# Reading a Binder Interface, One Edit at a Time

The surface covered here is a lysine-rich face of a small helical protein, where positive charge surrounds greasy patches and a few threonines. It belongs to a Ner winged helix-turn-helix DNA-binding domain-containing protein from Gammaproteobacteria. The structures and binding effects described below were all computed, and none was measured in an experiment.

Target sequence: MNHDQIKKALHDKGLTFTALAKASGKKYQTLTACSMRKVTSKPCALIIAAGLGMDVNEVFPDVEQYKSKSRKELTTGSLDKAKAALKKANLEVAVA

Starting binder, a 63-residue minibinder: SAMKRAVMALIERRGNKAVLPFYLDMLKADGPDMTLVGSPEEFYRFLVEMQRRKARGELDADD

Co-folded model of the target and the binder:
């Protein structure tokens, strides 16, 4: 997805980059830069994908660093569990 | 990283007092897990634009 598509898809869920920043503790400029491909940041990419309810590789198919290459590149614990926790936090902030 | 230092040097050379704390906040909070893409000049222009949007209260209005 490009930045405009990500922004629109977030807005369809009642989310903004400002809301994601508040929910995650990441800076607005970092999340926006990640969406615009001005930086690579796996934590920010996971947060954006969680907000969209999508897999990070679906949102960022163009970013090789986000693809699973080995068990060592996965964080301790499941990426799926991390995504679910971030999605819950984002939904609670956005709905509340 | 060399890219992050190059951007810092550019901010200092240009003397942009408003962008400096904005970039420092980004590095402090998120720097260990991020890698800058493109040229230092392109990233500096991105920071200037994002800081201007923040100053105008337009963070989510335009990209």
């Amino acid at each position: 997805m490009n930045h405009d598509q990500i922004k629109k898809a977030l807005h369809d869920k009642g989310l903004t980059f400002t809301a994601l920043a508040k929910a995650s503790g990441k800076k607005y400029q970092t999340l926006t830069a990640c969406s615009m491909r001005k930086v690579t940041s796996k934590p920010c990419a996971l947060i954006i994908a969680a907000g969209l309810g999508m897999d990070v590789n679906e949102v960022f198919p163009d970013v090789e660093q986000y693809k699973s290459k080995s068990r060592k590149e996965l964080t301790t614990g499941s990426l799926d569990k991390a995504k679910a926790a971030l999605k819950k936090a984002n939904l609670e902030v956005a709905v509340a | 990283s060399a890219m992050k230092r190059a951007v810092m040097a550019l901010i200092e050379r240009r003397g942009n007092k408003a962008v400096l704390p904005f970039y420092l906040d980004m590095l402090k909070a998120d720097g260990p897990d991020m890698t800058l893409v493109g040229s230092p000049e392109e990233f500096y222009r991105f920071l200037v634009e994002m800081q201007r949007r923040k100053a105008r209260g337009e963070l989510d209005a335009d990209d």

In the starting model, the binder's helix 2 lay along target residues K26 to T30. There, binder M26 packed against Q29 and T30, while binder D30 formed a salt bridge with K26 and hydrogen bonds to T30 and the backbone of K27. The loop that follows, binder D33 to V37, ran beside target K38 to P43. Binder helix 3 placed F46 among T32, A33, M36 and K38, and the binder's C-terminal tail reached K7, T16, T18 and Y28. Each mutant below carried one edit and was compared with the best design so far.

## 1. D33L

The first edit replaced D33, at the start of the binder's 33–37 loop, with leucine. Assuming the binder acquired D33L, the complex with the target was predicted to be much less stable. D33 had hydrogen-bonded to target S41 through its backbone and packed against P43. The leucine mutant gave no reliable pose, so its contacts cannot be read. One plausible factor is the loss of a negative charge beside a lysine-rich surface. The starting design remained the best.

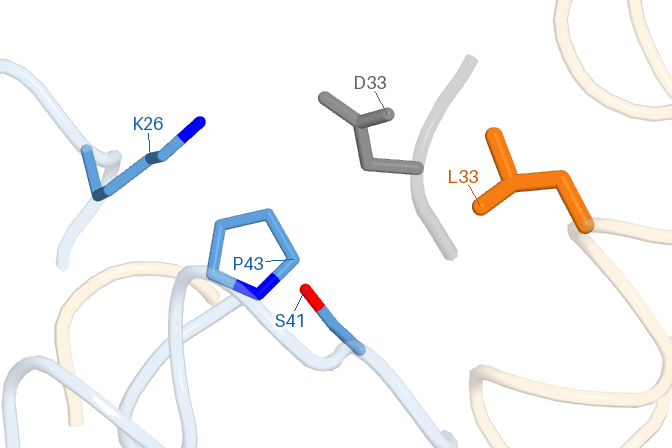
The D33L variant laid onto the earlier design's pose, near target K26, S41 and P43, with the old side chain gray, the new one orange and the target's residues blue. Here and below, any dashes link polar atoms that lie close in one sampled model; some don't hold up in repeat predictions, and the text doesn't count them.

## 2. D63G

This edit turned D63, the binder's last residue, into glycine. D63G was evaluated for its effect on binding, and the predicted call was neutral. The aspartate had formed a salt bridge with target K7; glycine, with no side chain, had almost no contact there. The likely inference is that this one charge pair contributed little to the starting complex. The edit was not carried forward.

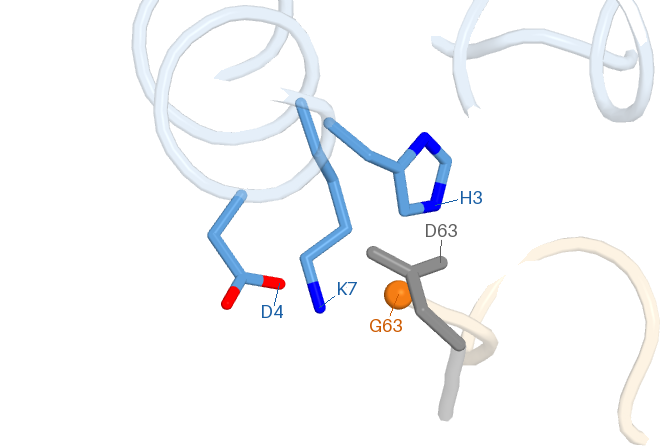
Close-up of D63G, with target H3, D4 and K7.

## 3. M34H

In the loop after helix 2, M34 became histidine. With M34H, the binder was expected to bind less tightly. The histidine still packed against target V39 and also touched S41, so local contact was not lost. Elsewhere, however, binder D30 lost its packing on K26 and its hydrogen bond to the backbone of K27. Histidine is also more polar than methionine, which probably suits V39 less well. The best design so far kept M34.

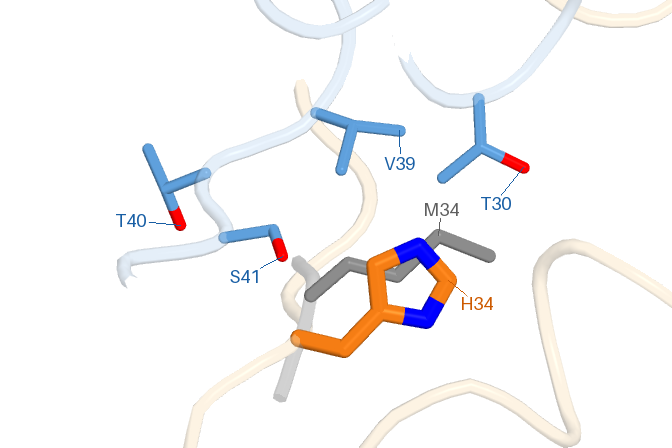
Close-up of M34H, the old binder laid onto the new pose, with target T30, V39, T40 and S41.

## 4. T35I

One residue along the loop, T35 became isoleucine. The mutant was predicted to associate with the target more readily than the best design so far. T35 had paired with target T40 backbone to backbone, and I35 kept that pairing. The backbone hydrogen bond from binder D33 to S41 disappeared. The listed contacts therefore do not explain the gain, although isoleucine's greasier side chain may have helped in some way they miss. T35I was carried forward.

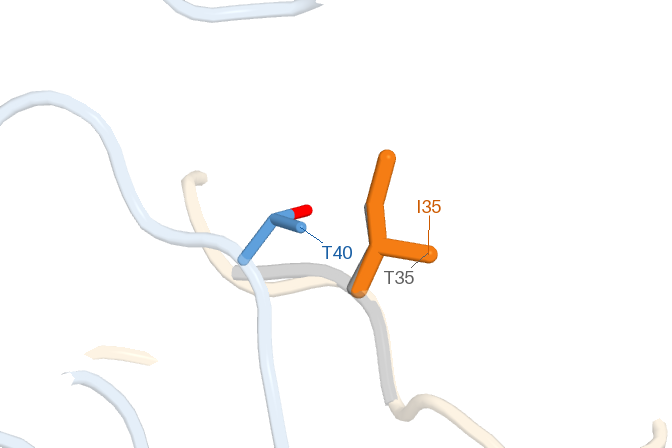
Close-up of T35I, with target T40.

## 5. F46Y

On helix 3, F46 became tyrosine, which adds a hydroxyl group to the same aromatic ring. The F46Y mutant's engagement with the target was predicted to intensify. F46 had packed on T32, A33, M36 and K38. Y46 still packed on the last three, and its side chain now hydrogen-bonded to T32 and to the backbones of Q29 and A33. The likely reason is that the hydroxyl satisfied polar groups that phenylalanine could not. F46Y joined T35I in the best design so far.

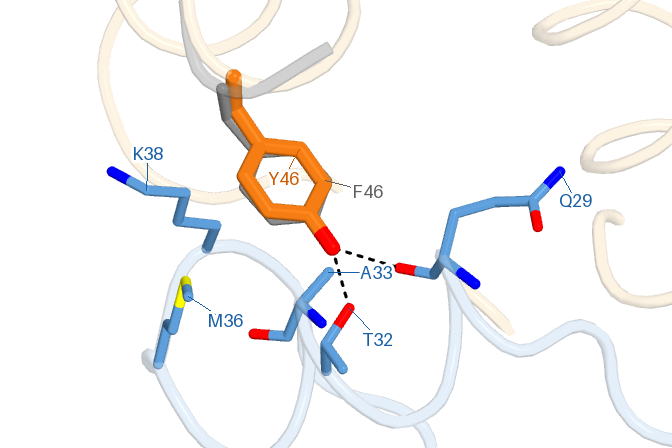
Close-up of F46Y, with target Q29, T32, A33, M36 and K38.

## 6. L36P

Back in the loop, L36 became proline. Assuming the binder acquired L36P, the complex was predicted to be less stable. L36 had packed on target V39, whereas P36 made only slight contact with V39 and K38. Binder Y46 also lost its hydrogen bonds to T32 and the backbone of Q29, despite a few new contacts made by M34, V37 and D63. Proline's rigid ring probably disturbed a loop that had fitted well. L36 stayed.

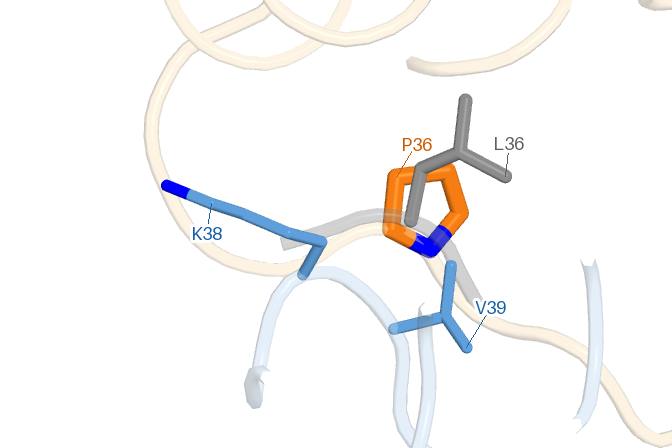
Close-up of L36P, with target K38 and V39.

## 7. M26L

On helix 2, M26 became leucine, a swap between two greasy side chains. M26L was evaluated for its effect on binding, and the predicted call was unfavorable. Methionine had packed on both Q29 and T30; leucine kept only Q29. Its shorter, branched shape probably covered this patch less completely. The best design so far was unchanged.

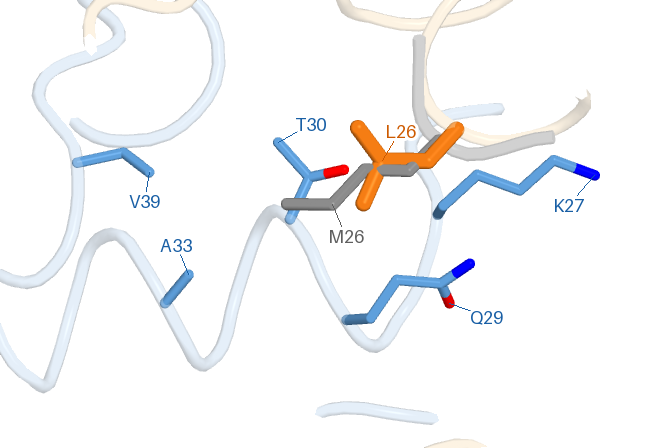
Close-up of M26L, with target K27, Q29, T30, A33 and V39.

## 8. Y46W

The next edit returned to helix 3 and changed Y46 to tryptophan, a larger aromatic residue. With Y46W, the binder was expected to bind less tightly. W46 packed on Q29, A33, M36 and K38, so it had plenty of surface contact. What it lacked was all of tyrosine's hydrogen bonds, to T32 and to the backbones of Q29 and A33. Greasy contact alone apparently did not make up for them. Y46 was retained.

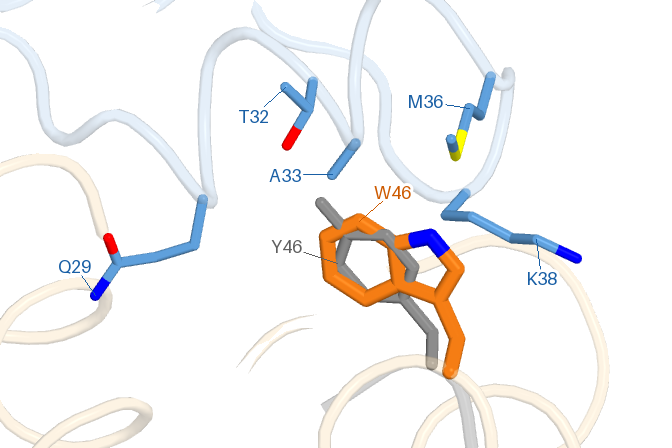
Close-up of Y46W, with target Q29, T32, A33, M36 and K38.

## 9. M26S

Here M26 on helix 2 became serine, which is small and polar. The mutant was predicted to associate with the target less readily than the best design so far. S26 gained a hydrogen bond to Q29 but gave up methionine's packing on Q29 and T30. Binder M34 and Y46 picked up some contact with T30 and Q29, while F43 lost its packing on K38. The new hydrogen bond probably could not replace the buried greasy surface. M26 stayed.

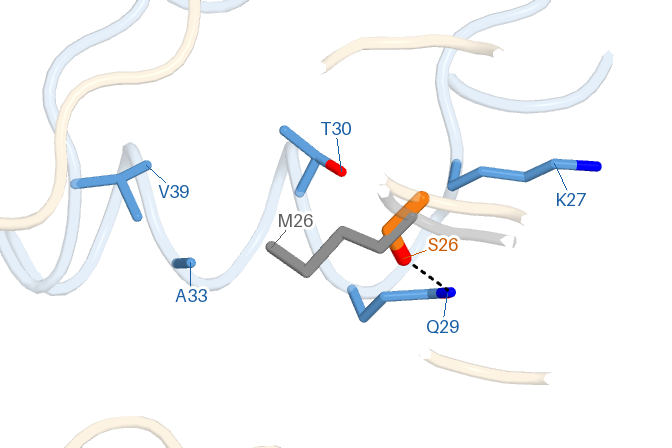
Close-up of M26S, with target K27, Q29, T30, A33 and V39.

## 10. L59W

In the C-terminal tail, L59 became tryptophan. The L59W mutant's engagement with the target was predicted to fade sharply. Yet W59 kept both of leucine's contacts with Y28, the packing and the backbone hydrogen bond, and binder M50 began to pack on Y28 as well. The one listed loss was D60's hydrogen bond to T16. Tryptophan's bulk may have strained the tail, but the contacts do not account for so large a drop. L59 was kept.

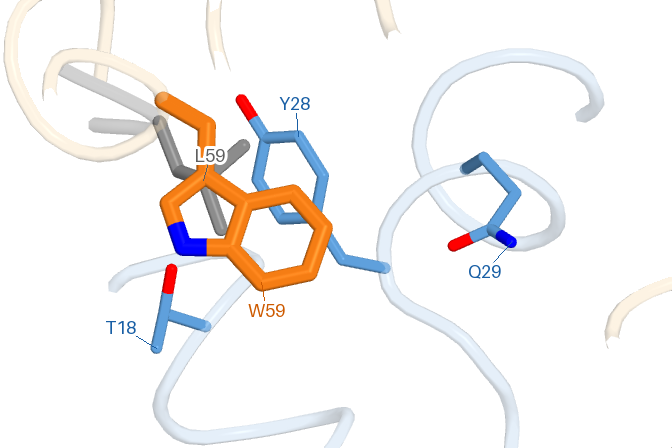
Close-up of L59W, with target T18, Y28 and Q29.

## 11. Y46E

Position 46 was edited again, this time from tyrosine to glutamate. Assuming the binder acquired Y46E, the complex was predicted to be much less stable. E46 still packed on M36 and K38, but it lost contact with A33 and every hydrogen bond tyrosine had made. Binder L59 also stopped packing on Y28. A negative charge might seem welcome near K38, but it probably sat poorly against the greasy A33 and M36. Y46 remained.

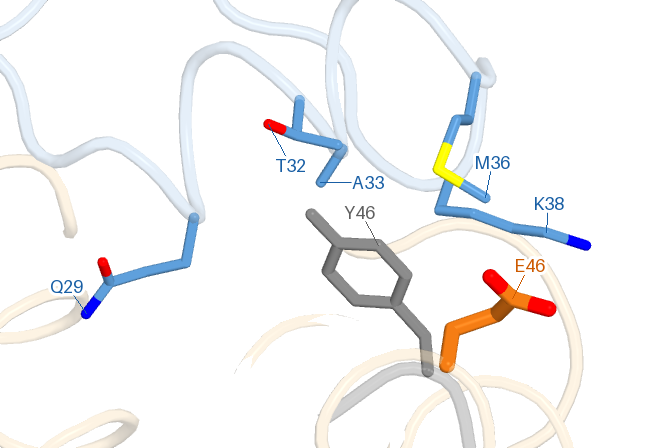
Close-up of Y46E, with target Q29, T32, A33, M36 and K38.

## 12. I35V

In the loop, I35 became valine, which is one carbon smaller. I35V was evaluated for its effect on binding, and the predicted call was neutral. Both residues paired with T40 backbone to backbone, and no other contact changed. The likely inference is that the small difference in size mattered little here. The best design so far kept I35.

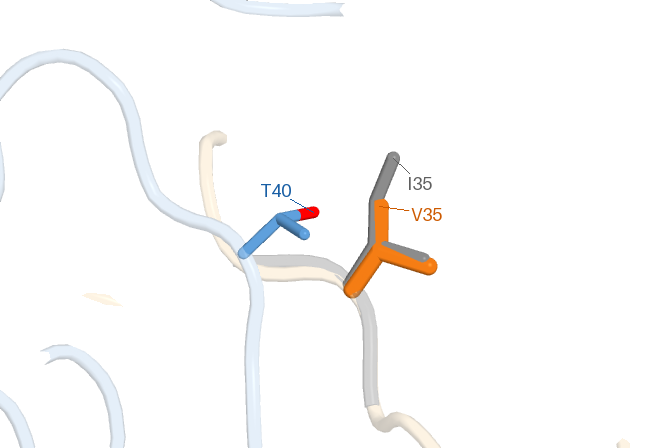
Close-up of I35V, with target T40.

## 13. D30N

On helix 2, D30 became asparagine, which has a similar shape but no charge. With D30N, the binder was expected to bind much less tightly. N30 kept its packing and hydrogen bond with T30, but the salt bridge with K26, the packing on K26 and the hydrogen bond to the backbone of K27 were all lost. Removing a negative charge beside two lysines is the likeliest cause. D30 stayed.

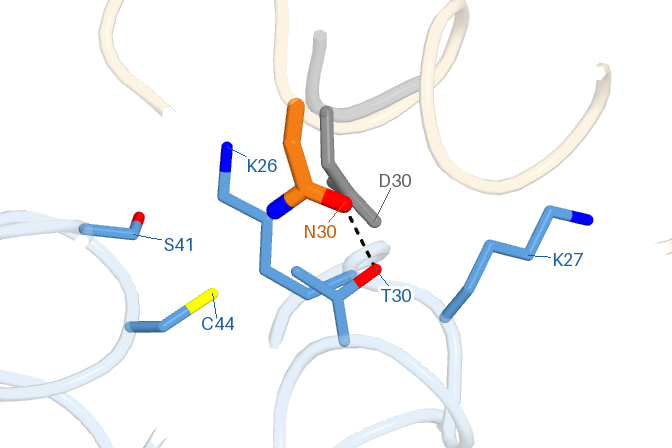
Close-up of D30N, with target K26, K27, T30, S41 and C44.

## 14. R53L

Farther along helix 3, R53 became leucine. The mutant was predicted to associate with the target less readily than the best design so far. Neither side chain made a steady contact with the target. The only listed change was the loss of binder D60's hydrogen bond to T16, and how the edit caused that is unclear. The contacts leave this result largely unexplained. R53 was kept.

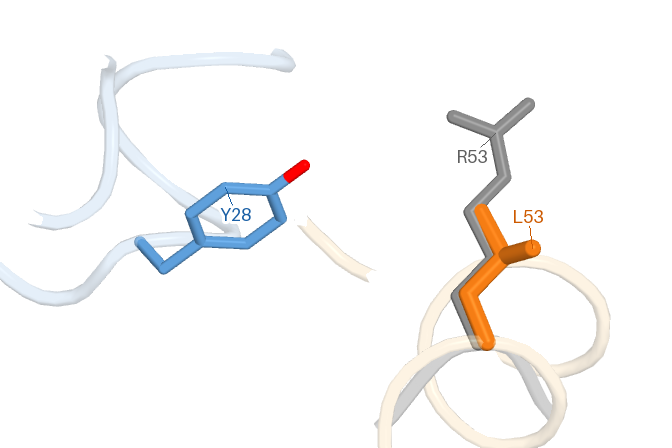
Close-up of R53L, with target Y28.

## 15. Y46P

Position 46 on helix 3 was then changed from tyrosine to proline. The Y46P mutant's engagement with the target was predicted to fade sharply. No trustworthy pose emerged, so there are no new contacts to compare with tyrosine's packing and hydrogen bonds. Proline tends to break helices, and that probably harmed the binder's own shape as well as the contact. Y46 remained.

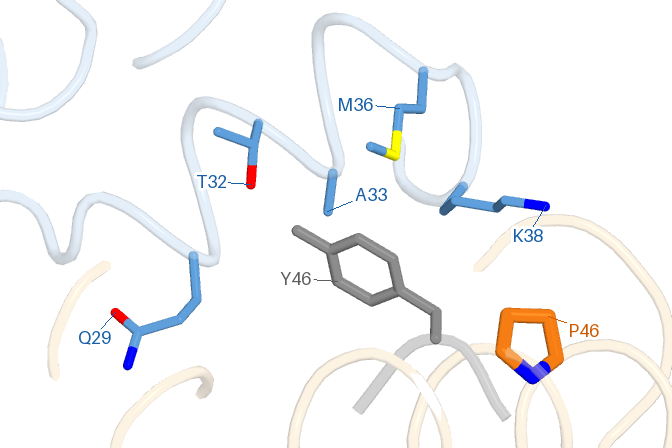
Close-up of Y46P, with target Q29, T32, A33, M36 and K38.

## 16. D60E

In the tail, D60 became glutamate, which keeps the negative charge on a longer side chain. Assuming the binder acquired D60E, the complex was predicted to be more stable. D60 had hydrogen-bonded to T16 and T18; E60 gave up those bonds and packed on T18 and Y28. Binder D63 now hydrogen-bonded to T16 and packed on it, and M50 packed on Y28, although F43 lost K38 and Y46 lost M36. The extra length probably let the tail share its contacts in a better way. D60E was carried forward.

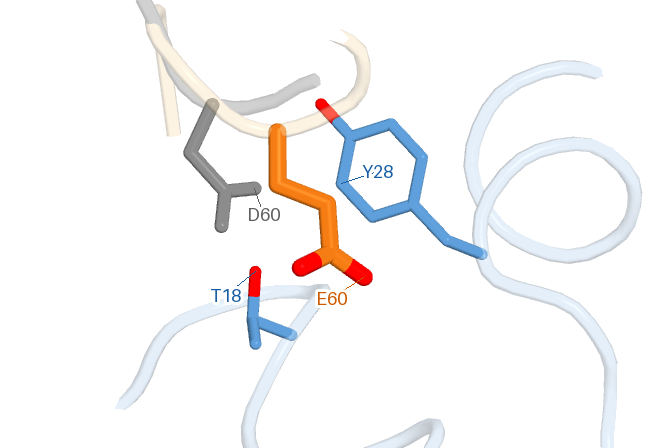
Close-up of D60E, the old binder laid onto the new pose, with target T18 and Y28.

## The best design overall

The best design overall carried T35I/F46Y/D60E and was predicted to bind far better than the starting one.

Final binder sequence: SAMKRAVMALIERRGNKAVLPFYLDMLKADGPDMILVGSPEEFYRYLVEMQRRKARGELEADD

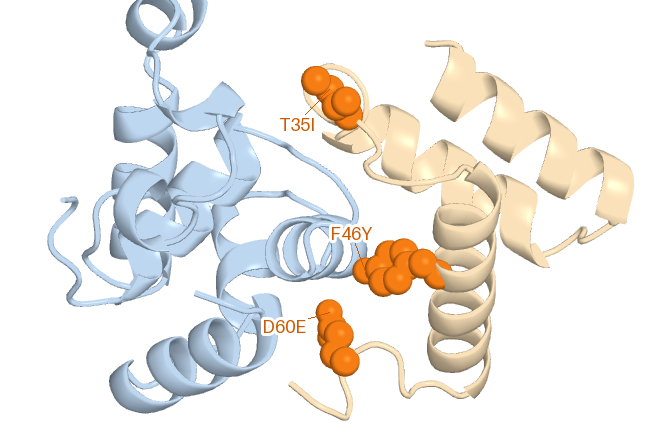
The whole final complex, with the target pale blue, the binder pale orange and the side chains that differ from the start shown as orange spheres.

## What this target wants from a binder

The predictions favor a negative charge on helix 2 facing K26 and K27: D30 did this, and even the uncharged look-alike asparagine cost a great deal. Beside it, position 26 favored methionine's long, greasy side chain over leucine or serine.

On helix 3, position 46 needs an aromatic ring that can also hydrogen-bond. Tyrosine was predicted to beat phenylalanine, tryptophan, glutamate and proline there, so both halves of its chemistry seem to count.

In the loop beside V39 and T40, the predictions favor methionine at 34, leucine at 36, and isoleucine or valine over threonine at 35, though the contacts do not show why 35 prefers them. Aspartate at 33 was also preferred to leucine.

In the tail, glutamate at 60 was favored over aspartate, and leucine at 59 over tryptophan. D63 looked dispensable in the starting design, but it made more contacts in the final one, where its removal was not tested. R53 is best left alone, for reasons that remain unclear.

The things to avoid, then, are losing the charge at D30, placing proline at 36 or 46, and trading tyrosine's hydrogen bonds for bulk or charge.